Fitting a nanobody to a charged, helical site on a phage DNA methyltransferase

How does a protein grip a surface covered in charges that water already solvates well? That is the problem at this largely helical site on an adenine-specific DNA methyltransferase from an unclassified Caudoviricetes phage, where acidic side chains mingle with arginines, small residues and a few aromatic rings. Nothing here is measured: the structures are computed, and each swap's effect is inferred from how a model rates the interface.

Target: MVTAQGELRFLGGIMDKLWKIADAMKRAAERDSHAGLYAEREDLASEISRYESWEDEGQRYGEPKPERPTLKSVNDALKFHGYKWNARSGEVVKA

Starting nanobody: EVQLVESGGGVVQPGGSLRLSCVASRIIGRLGVMAWYRQTPGNQRDWLATITSYGSTTYADSVKGRFTVSRDNAKNTVYLQMNSLRPEDTALYYCRDYLRRYWGQGTLVTVSS

Predicted structure:
């Protein structure tokens, strides 16, 4: 589907960024031994995976479309733990 | 490696209750979003319920009001309390961990008189 393909590219770009941030959160949590940030990363990765699984298969099981994690919600979670996303370095750093 | 083990299935009469458990082994950290599904022979799996990391729940219309999903993160366990069971609830019941995209092997529930 041409329209769906265009939407997939846009969603793929956002999803790729969300995964990059999740990976950086894991690195930062391990670096700093920060259990709360680690748990936050697990939650984010789980929600990303839930959304991707729905696109791939879950709608066939009658599962309602989940909300996609947003960059704002991720940044709010990072700020809560005293962190921020540094787009230039590609790392999660202490704020 | 992570494994999901469902348990608590069995044979019950219509109107009866069962409590299913889904235990995840070898988890470092906590469970993510978890869900319950069921499957009858020759059919696709049907989604039943989802529970988020923070305990928010969503249910399929067919089980809403009869089934309750809950979690105990300290035990890496998710539960499905099934009440007012009907013969059409007879199925193999699976849990799923979205973070790790695993399925369990299932636990059989048979509702018959």
């Amino acid at each position: 589907m041409v329209t769906a393909q265009g939407e997939l590219r846009f969603l793929g770009g956002i999803m790729d960024k969300l995964w990059k941030i999740a990976d950086a959160m894991k690195r930062a949590a391990e670096r700093d031994s920060h259990a709360g940030l680690y748990a936050e990363r697990e939650d984010l990765a789980s929600e990303i995976s839930r959304y991707e699984s729905w696109e791939d298969e879950g709608q066939r099981y009658g599962e309602p479309k989940p909300e996609r994690p947003t960059l704002k919600s991720v940044n709010d979670a990072l700020k809560f733990h005293g962190y921020k996303w540094n787009a230039r370095s590609g790392e999660v750093v202490k704020a | 490696e992570v494994q999901l083990v469902e348990s608590g299935g069995g044979v019950v009469q219509p109107g009866g209750s069962l409590r299913l458990s889904c235990v995840a082994s070898r988890i470092i950290g906590r469970l993510g979003v978890m869900a319950w599904y069921r499957q009858t022979p020759g059919n696709q799996r049907d989604w039943l319920a989802t529970i988020t990391s923070y305990g928010s729940t969503t249910y399929a219309d067919s089980v809403k009001g009869r089934f309750t999903v809950s979690r105990d993160n300290a035990k890496n366990t998710v539960y499905l309390q099934m009440n007012s069971l009907r013969p059409e609830d007879t199925a193999l019941y699976y849990c799923r961990d979205y973070l790790r995209r695993y399925w369990g092997q299932g636990t059989l529930v048979t509702v018959s008189s």

Numbering runs sequentially along each chain, not by an antibody scheme. Swaps are always in the nanobody, and each mutant is built on and compared with the incumbent, the best design up to then.

1. Q: What does Y54R do in CDR2? A: It comes out ahead in the prediction and becomes the incumbent. Tyrosine hydrogen-bonds to target D43, whereas arginine only grazes it, so direct contacts do not explain the gain. A positive charge may simply suit this acidic neighbourhood.

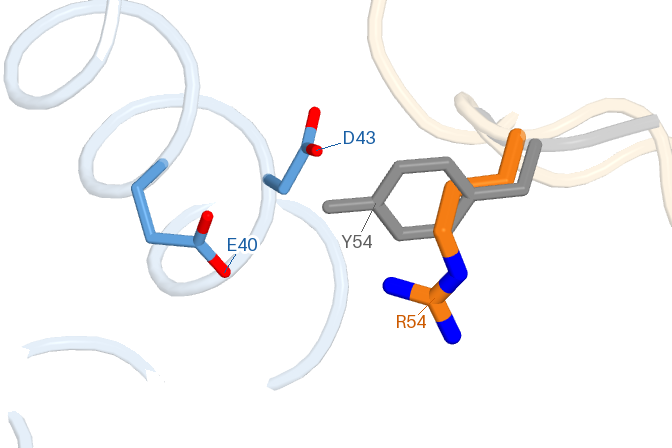
Y54R near target E40 and D43, with the old side chain gray, the new one orange and target residues blue. Only one of the repeated predictions is pictured each time, with dashes for its possible hydrogen bonds; the discussion ignores those that don't recur across predictions.

2. Q: How do R30S in CDR1 and L99F in CDR3 fare together? A: The mutant is less likely to bind, by the model. Serine gives up arginine's salt bridge to target D43 and its contact with A39 and E42. Phenylalanine rests on target A45 and S46, as leucine does. Neither swap can be blamed individually.

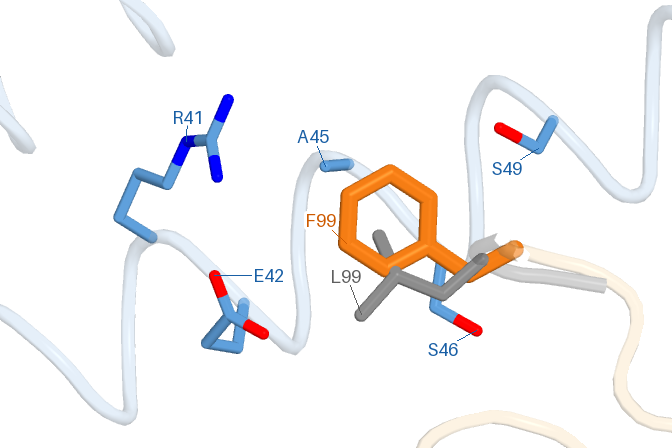
L99F beside target E42, A45 and S46.

3. Q: What about S56K in CDR2 with L99E? A: The pair is predicted to be deleterious. Neither residue at position 56 holds on to the target. Glutamate at 99 trades leucine's contact with target A45 and S46 for S49 and lies near target E42, so repulsion between acids is a plausible cost.

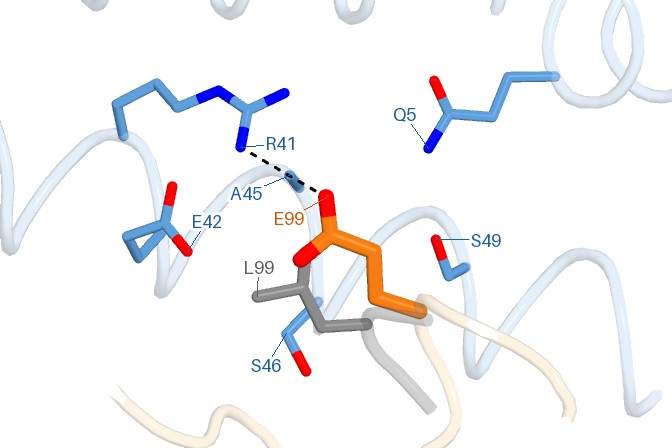
L99E among target E42, A45, S46 and S49.

4. Q: Suppose R30S comes with T58E in CDR2? A: The prediction is level, and the incumbent stays. The salt bridge to target D43 goes again, while the new glutamate only brushes target R50 and P64. Either that bridge is dispensable or something offsets its loss, perhaps a new backbone hydrogen bond from binder Y98 to target S49.

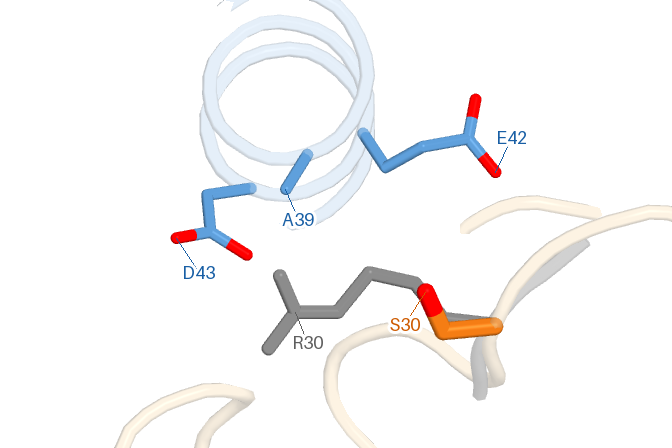
R30S near target A39, E42 and D43.

5. Q: What follows from T52K in CDR2 plus Y98P in CDR3? A: This mutant comes out ahead in the prediction, and both swaps are kept. Threonine hardly reaches target E47, but the longer, positive lysine forms a salt bridge with it. Proline stays against target R50 while giving up tyrosine's hydrogen bond to E63. The nanobody also settles differently: its V33 moves a backbone hydrogen bond from target S46 to D43, and its R30 loses the D43 bridge. The credit cannot be divided.

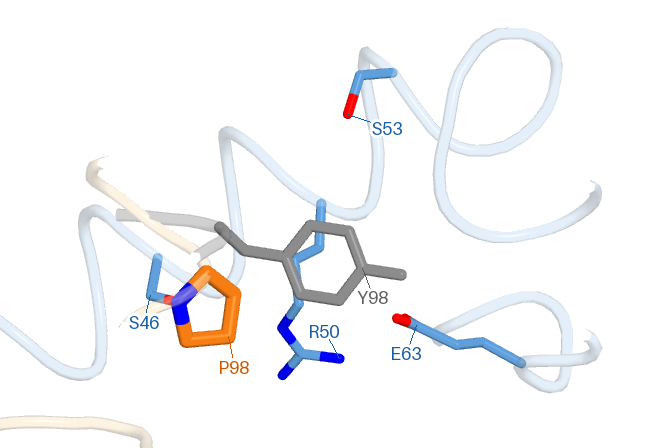
Y98P with target S46, R50, S53 and E63.

6. Q: How does G32S in CDR1 do alongside P98I? A: It falls behind in the prediction. Isoleucine meets target R50 just as proline does. Serine leans on target E42, which glycine only skims, and binder V33 loses its backbone hydrogen bond to target D43. A side chain at 32 may disturb the loop, though this pair cannot establish that.

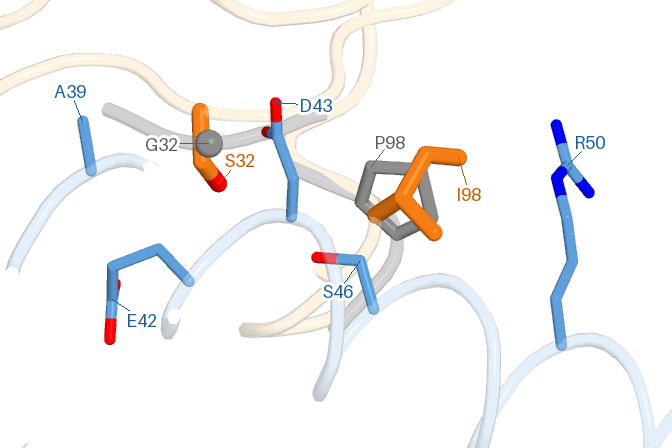
G32S and P98I with target E42, D43 and R50.

7. Q: And G32Y with R54M? A: Binding is far less likely, by the model. In the incumbent, binder R54 now forms a salt bridge with target E40 and lies against F80, and neutral methionine keeps neither interaction. Tyrosine covers target Y38, A39 and E42, but binder R30 and V33 lose contacts. Both swaps could contribute.

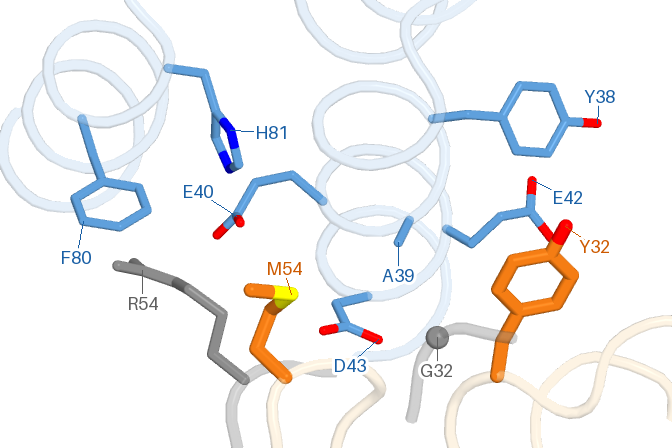
R54M and G32Y with target Y38, A39, E40, E42 and F80.

8. Q: What happens with K52F and P98Y? A: They are predicted to be strongly deleterious. Phenylalanine sits against target R50 but cannot replace lysine's salt bridge to E47. Tyrosine regains its hydrogen bond to target E63, and CDR1 returns to earlier contacts. Restoring those evidently does not make up for what the pair removes.

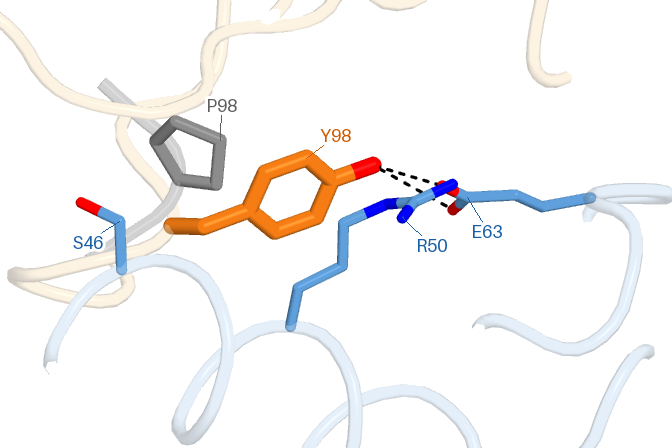
P98Y beside target S46, R50 and E63.

9. Q: Where does S53T in CDR2, with R100L in CDR3, finish? A: Far behind in the prediction. Threonine keeps a hydrogen bond to target D43 but lacks serine's backbone bond to it and its contact with A39. Leucine drops arginine's salt bridge to target E42 and finds no lasting partner. Either loss might matter.

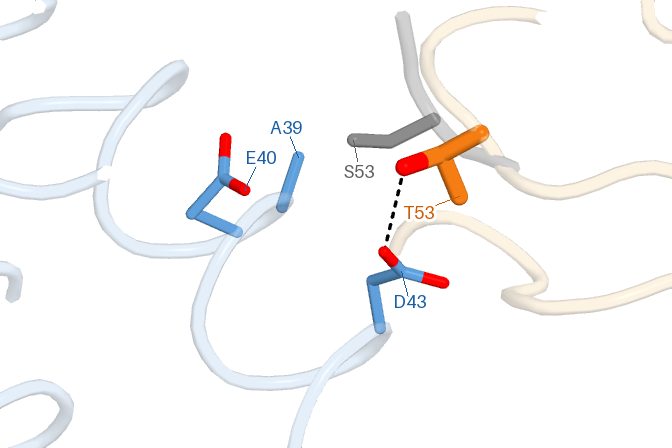
S53T near target A39, E40 and D43.

10. Q: What if R30S is paired with V33M, both in CDR1? A: The mutant is more likely to bind, by the model, and takes over as incumbent. Arginine at 30, already without its salt bridge, merely rests on target A35 and A39. Serine hydrogen-bonds to the backbone of that A35 and nestles against Y38 and A39. Methionine retains valine's backbone bond to target D43 and stretches past S46 to R50. Both look useful, but neither is tested alone.

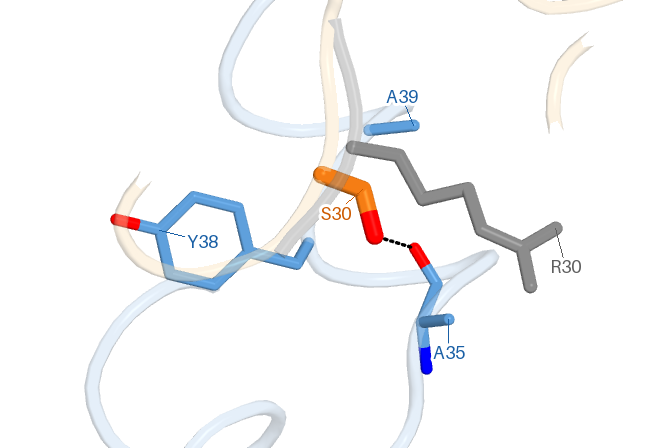
R30S against target A35, Y38 and A39.

11. Q: What does L99F do by itself? A: It is predicted to be neutral and is not kept. The ring adds target W19 and R41 to leucine's partners, A45 and S46, but binder R101 loses hydrogen bonds to target S49 and S53. Gains and losses may cancel.

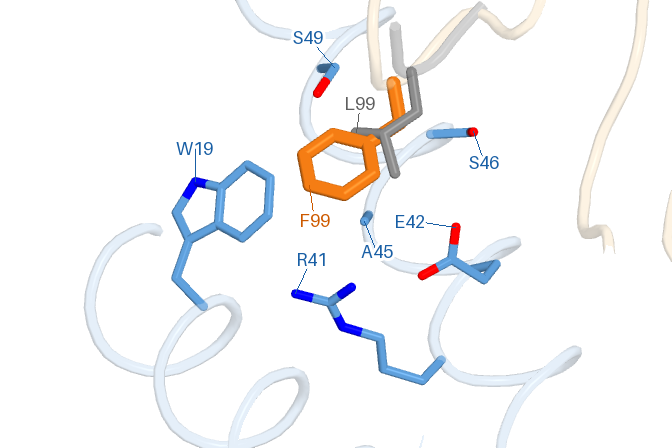
L99F among target W19, R41, A45 and S46.

12. Q: How about G32P with M33V? A: The prediction puts this pair far behind. Valine no longer reaches target R50, and proline presses on E42. Binder I28 and S30 lose their hydrogen bonds to target Y38 and A35, suggesting that rigid proline, the shorter side chain at 33, or both unsettle CDR1.

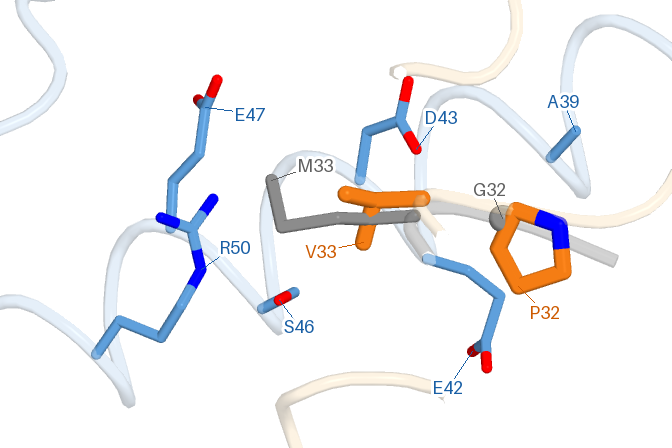
M33V and G32P with target E42, D43, S46 and R50.

13. Q: What comes of I28P and G29Y in CDR1? A: They draw level in the prediction, leaving the incumbent in place. Proline, which has no amide hydrogen, loses the backbone bond to target Y38. Tyrosine bonds to the backbone of target S33 and lies along A35 and Y38, perhaps as compensation.

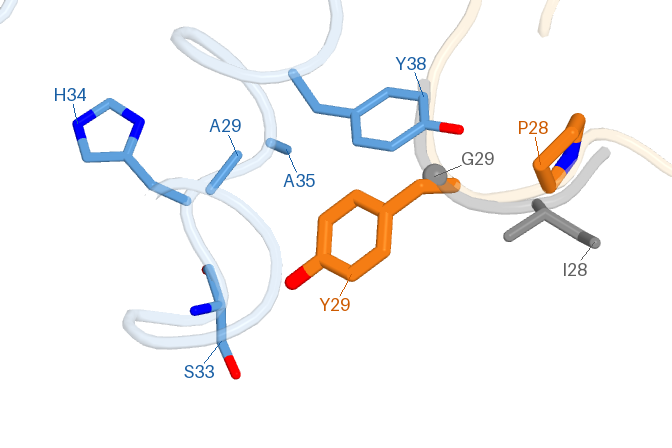
G29Y and I28P beside target S33, A35 and Y38.

14. Q: What is the effect of G32F alone? A: It is predicted to be deleterious. The ring meets target E42, but binder I28 and S30 lose their hold on target Y38. Every mutant replacing this glycine has fallen behind, and this one isolates the swap. The loop probably needs glycine's small size or backbone freedom.

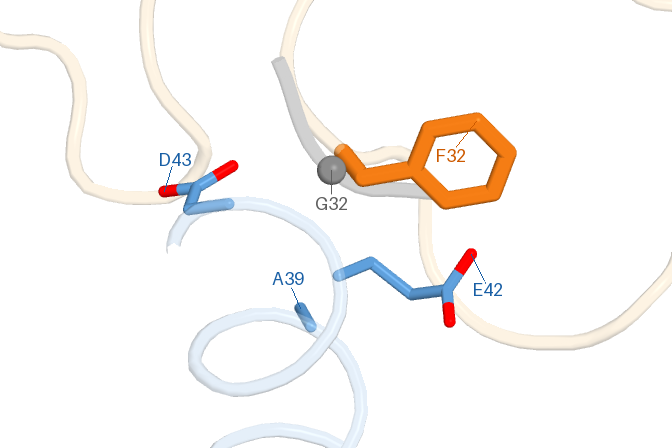
G32F near target A39, E42 and D43.

15. Q: How does S53Y fare? A: By the model, it is less likely to bind. Tyrosine spreads over target G36, A39, E40 and D43 but forfeits serine's side-chain hydrogen bond to D43. Binder I28 and S30 also lose hydrogen bonds. As the threonine mutant hinted, this spot seems sized for serine.

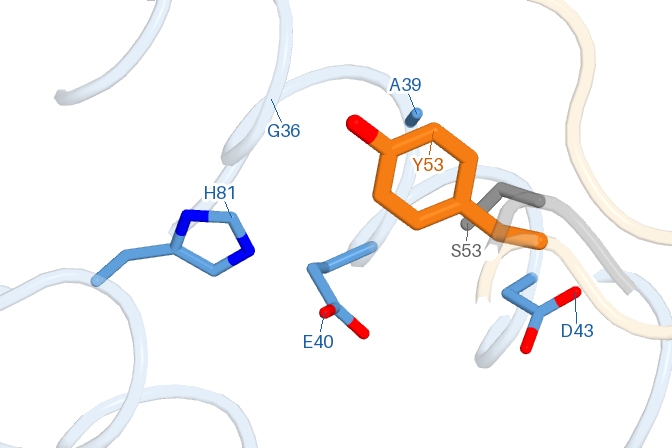
S53Y against target G36, A39, E40 and D43.

16. Q: What does R54S do? A: It comes out far behind in the prediction. Serine only brushes target D43, and both the salt bridge to E40 and the contact with F80 vanish. This single swap suggests that arginine's charge, reach or both matter greatly.

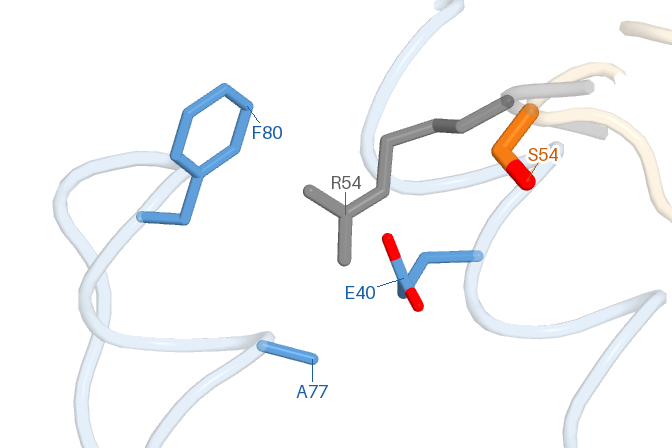
R54S with target E40, A77 and F80.

17. Q: And I28S? A: The swap is predicted to be neutral, so the incumbent remains. Isoleucine hydrogen-bonds to target Y38 through its backbone, and serine also bonds to that residue. The hydrophobic side chain appears to contribute little.

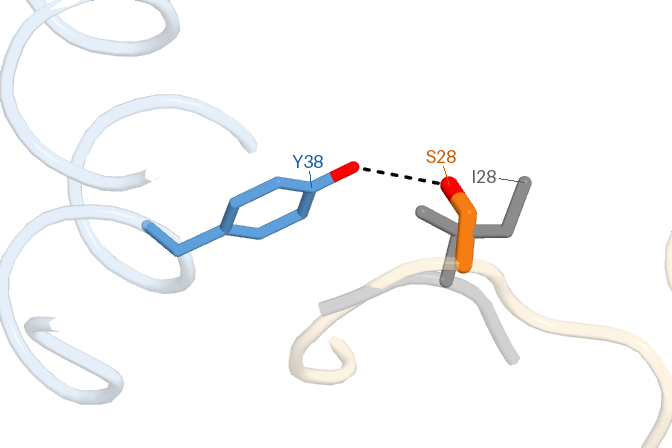
I28S beside target Y38.

18. Q: What about R54N? A: The mutant is much less likely to bind, by the model. Asparagine is polar but short and uncharged, and it loses target E40 and F80, just as serine and methionine do. Apparently neither polarity nor length alone replaces arginine.

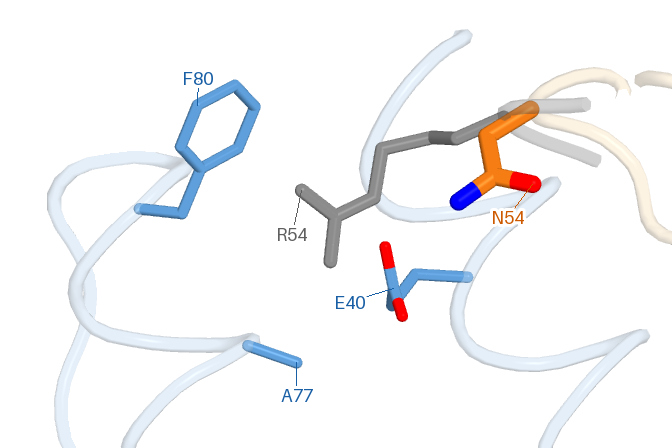
R54N with target E40, A77 and F80.

The best design overall is mutant 10, which carries R30S, V33M, T52K, Y54R and Y98P. It comes out far ahead of the starting nanobody in the prediction, and its interface is modelled with confidence.

Final nanobody: EVQLVESGGGVVQPGGSLRLSCVASRIIGSLGMMAWYRQTPGNQRDWLATIKSRGSTTYADSVKGRFTVSRDNAKNTVYLQMNSLRPEDTALYYCRDPLRRYWGQGTLVTVSS

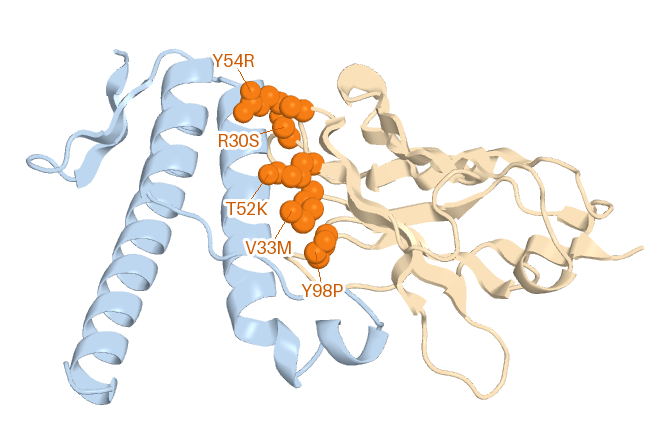
The whole final complex, with the target pale blue, the binder pale orange and side chains that differ from the start as orange spheres.

So what does this target want? The predictions favor long, positive side chains facing its acids. The evidence is strongest for binder R54, which pairs with target E40 and lies against F80. Binder K52 and R100 meet target E47 and E42, though they were only changed alongside other swaps, and binder R96 and R101 both engage target E57.

Close to the helix, the predictions favor small binder residues: serine at 30 for the backbone of target A35, glycine at 32, and serine at 53 for target D43. Binder M33 and P98 give nonpolar contact with target R50, while leucine or phenylalanine at 99 covers target A45 and S46. Framework residues Y37, R45, W47 and W103, never varied, gather around target Y61.

The predictions argue against an uncharged residue at 54, any side chain at 32, bulk at 53 and, less certainly, an acid at 99. Touching more of this target is not enough if it costs the hydrogen bonds of the neighbouring residues.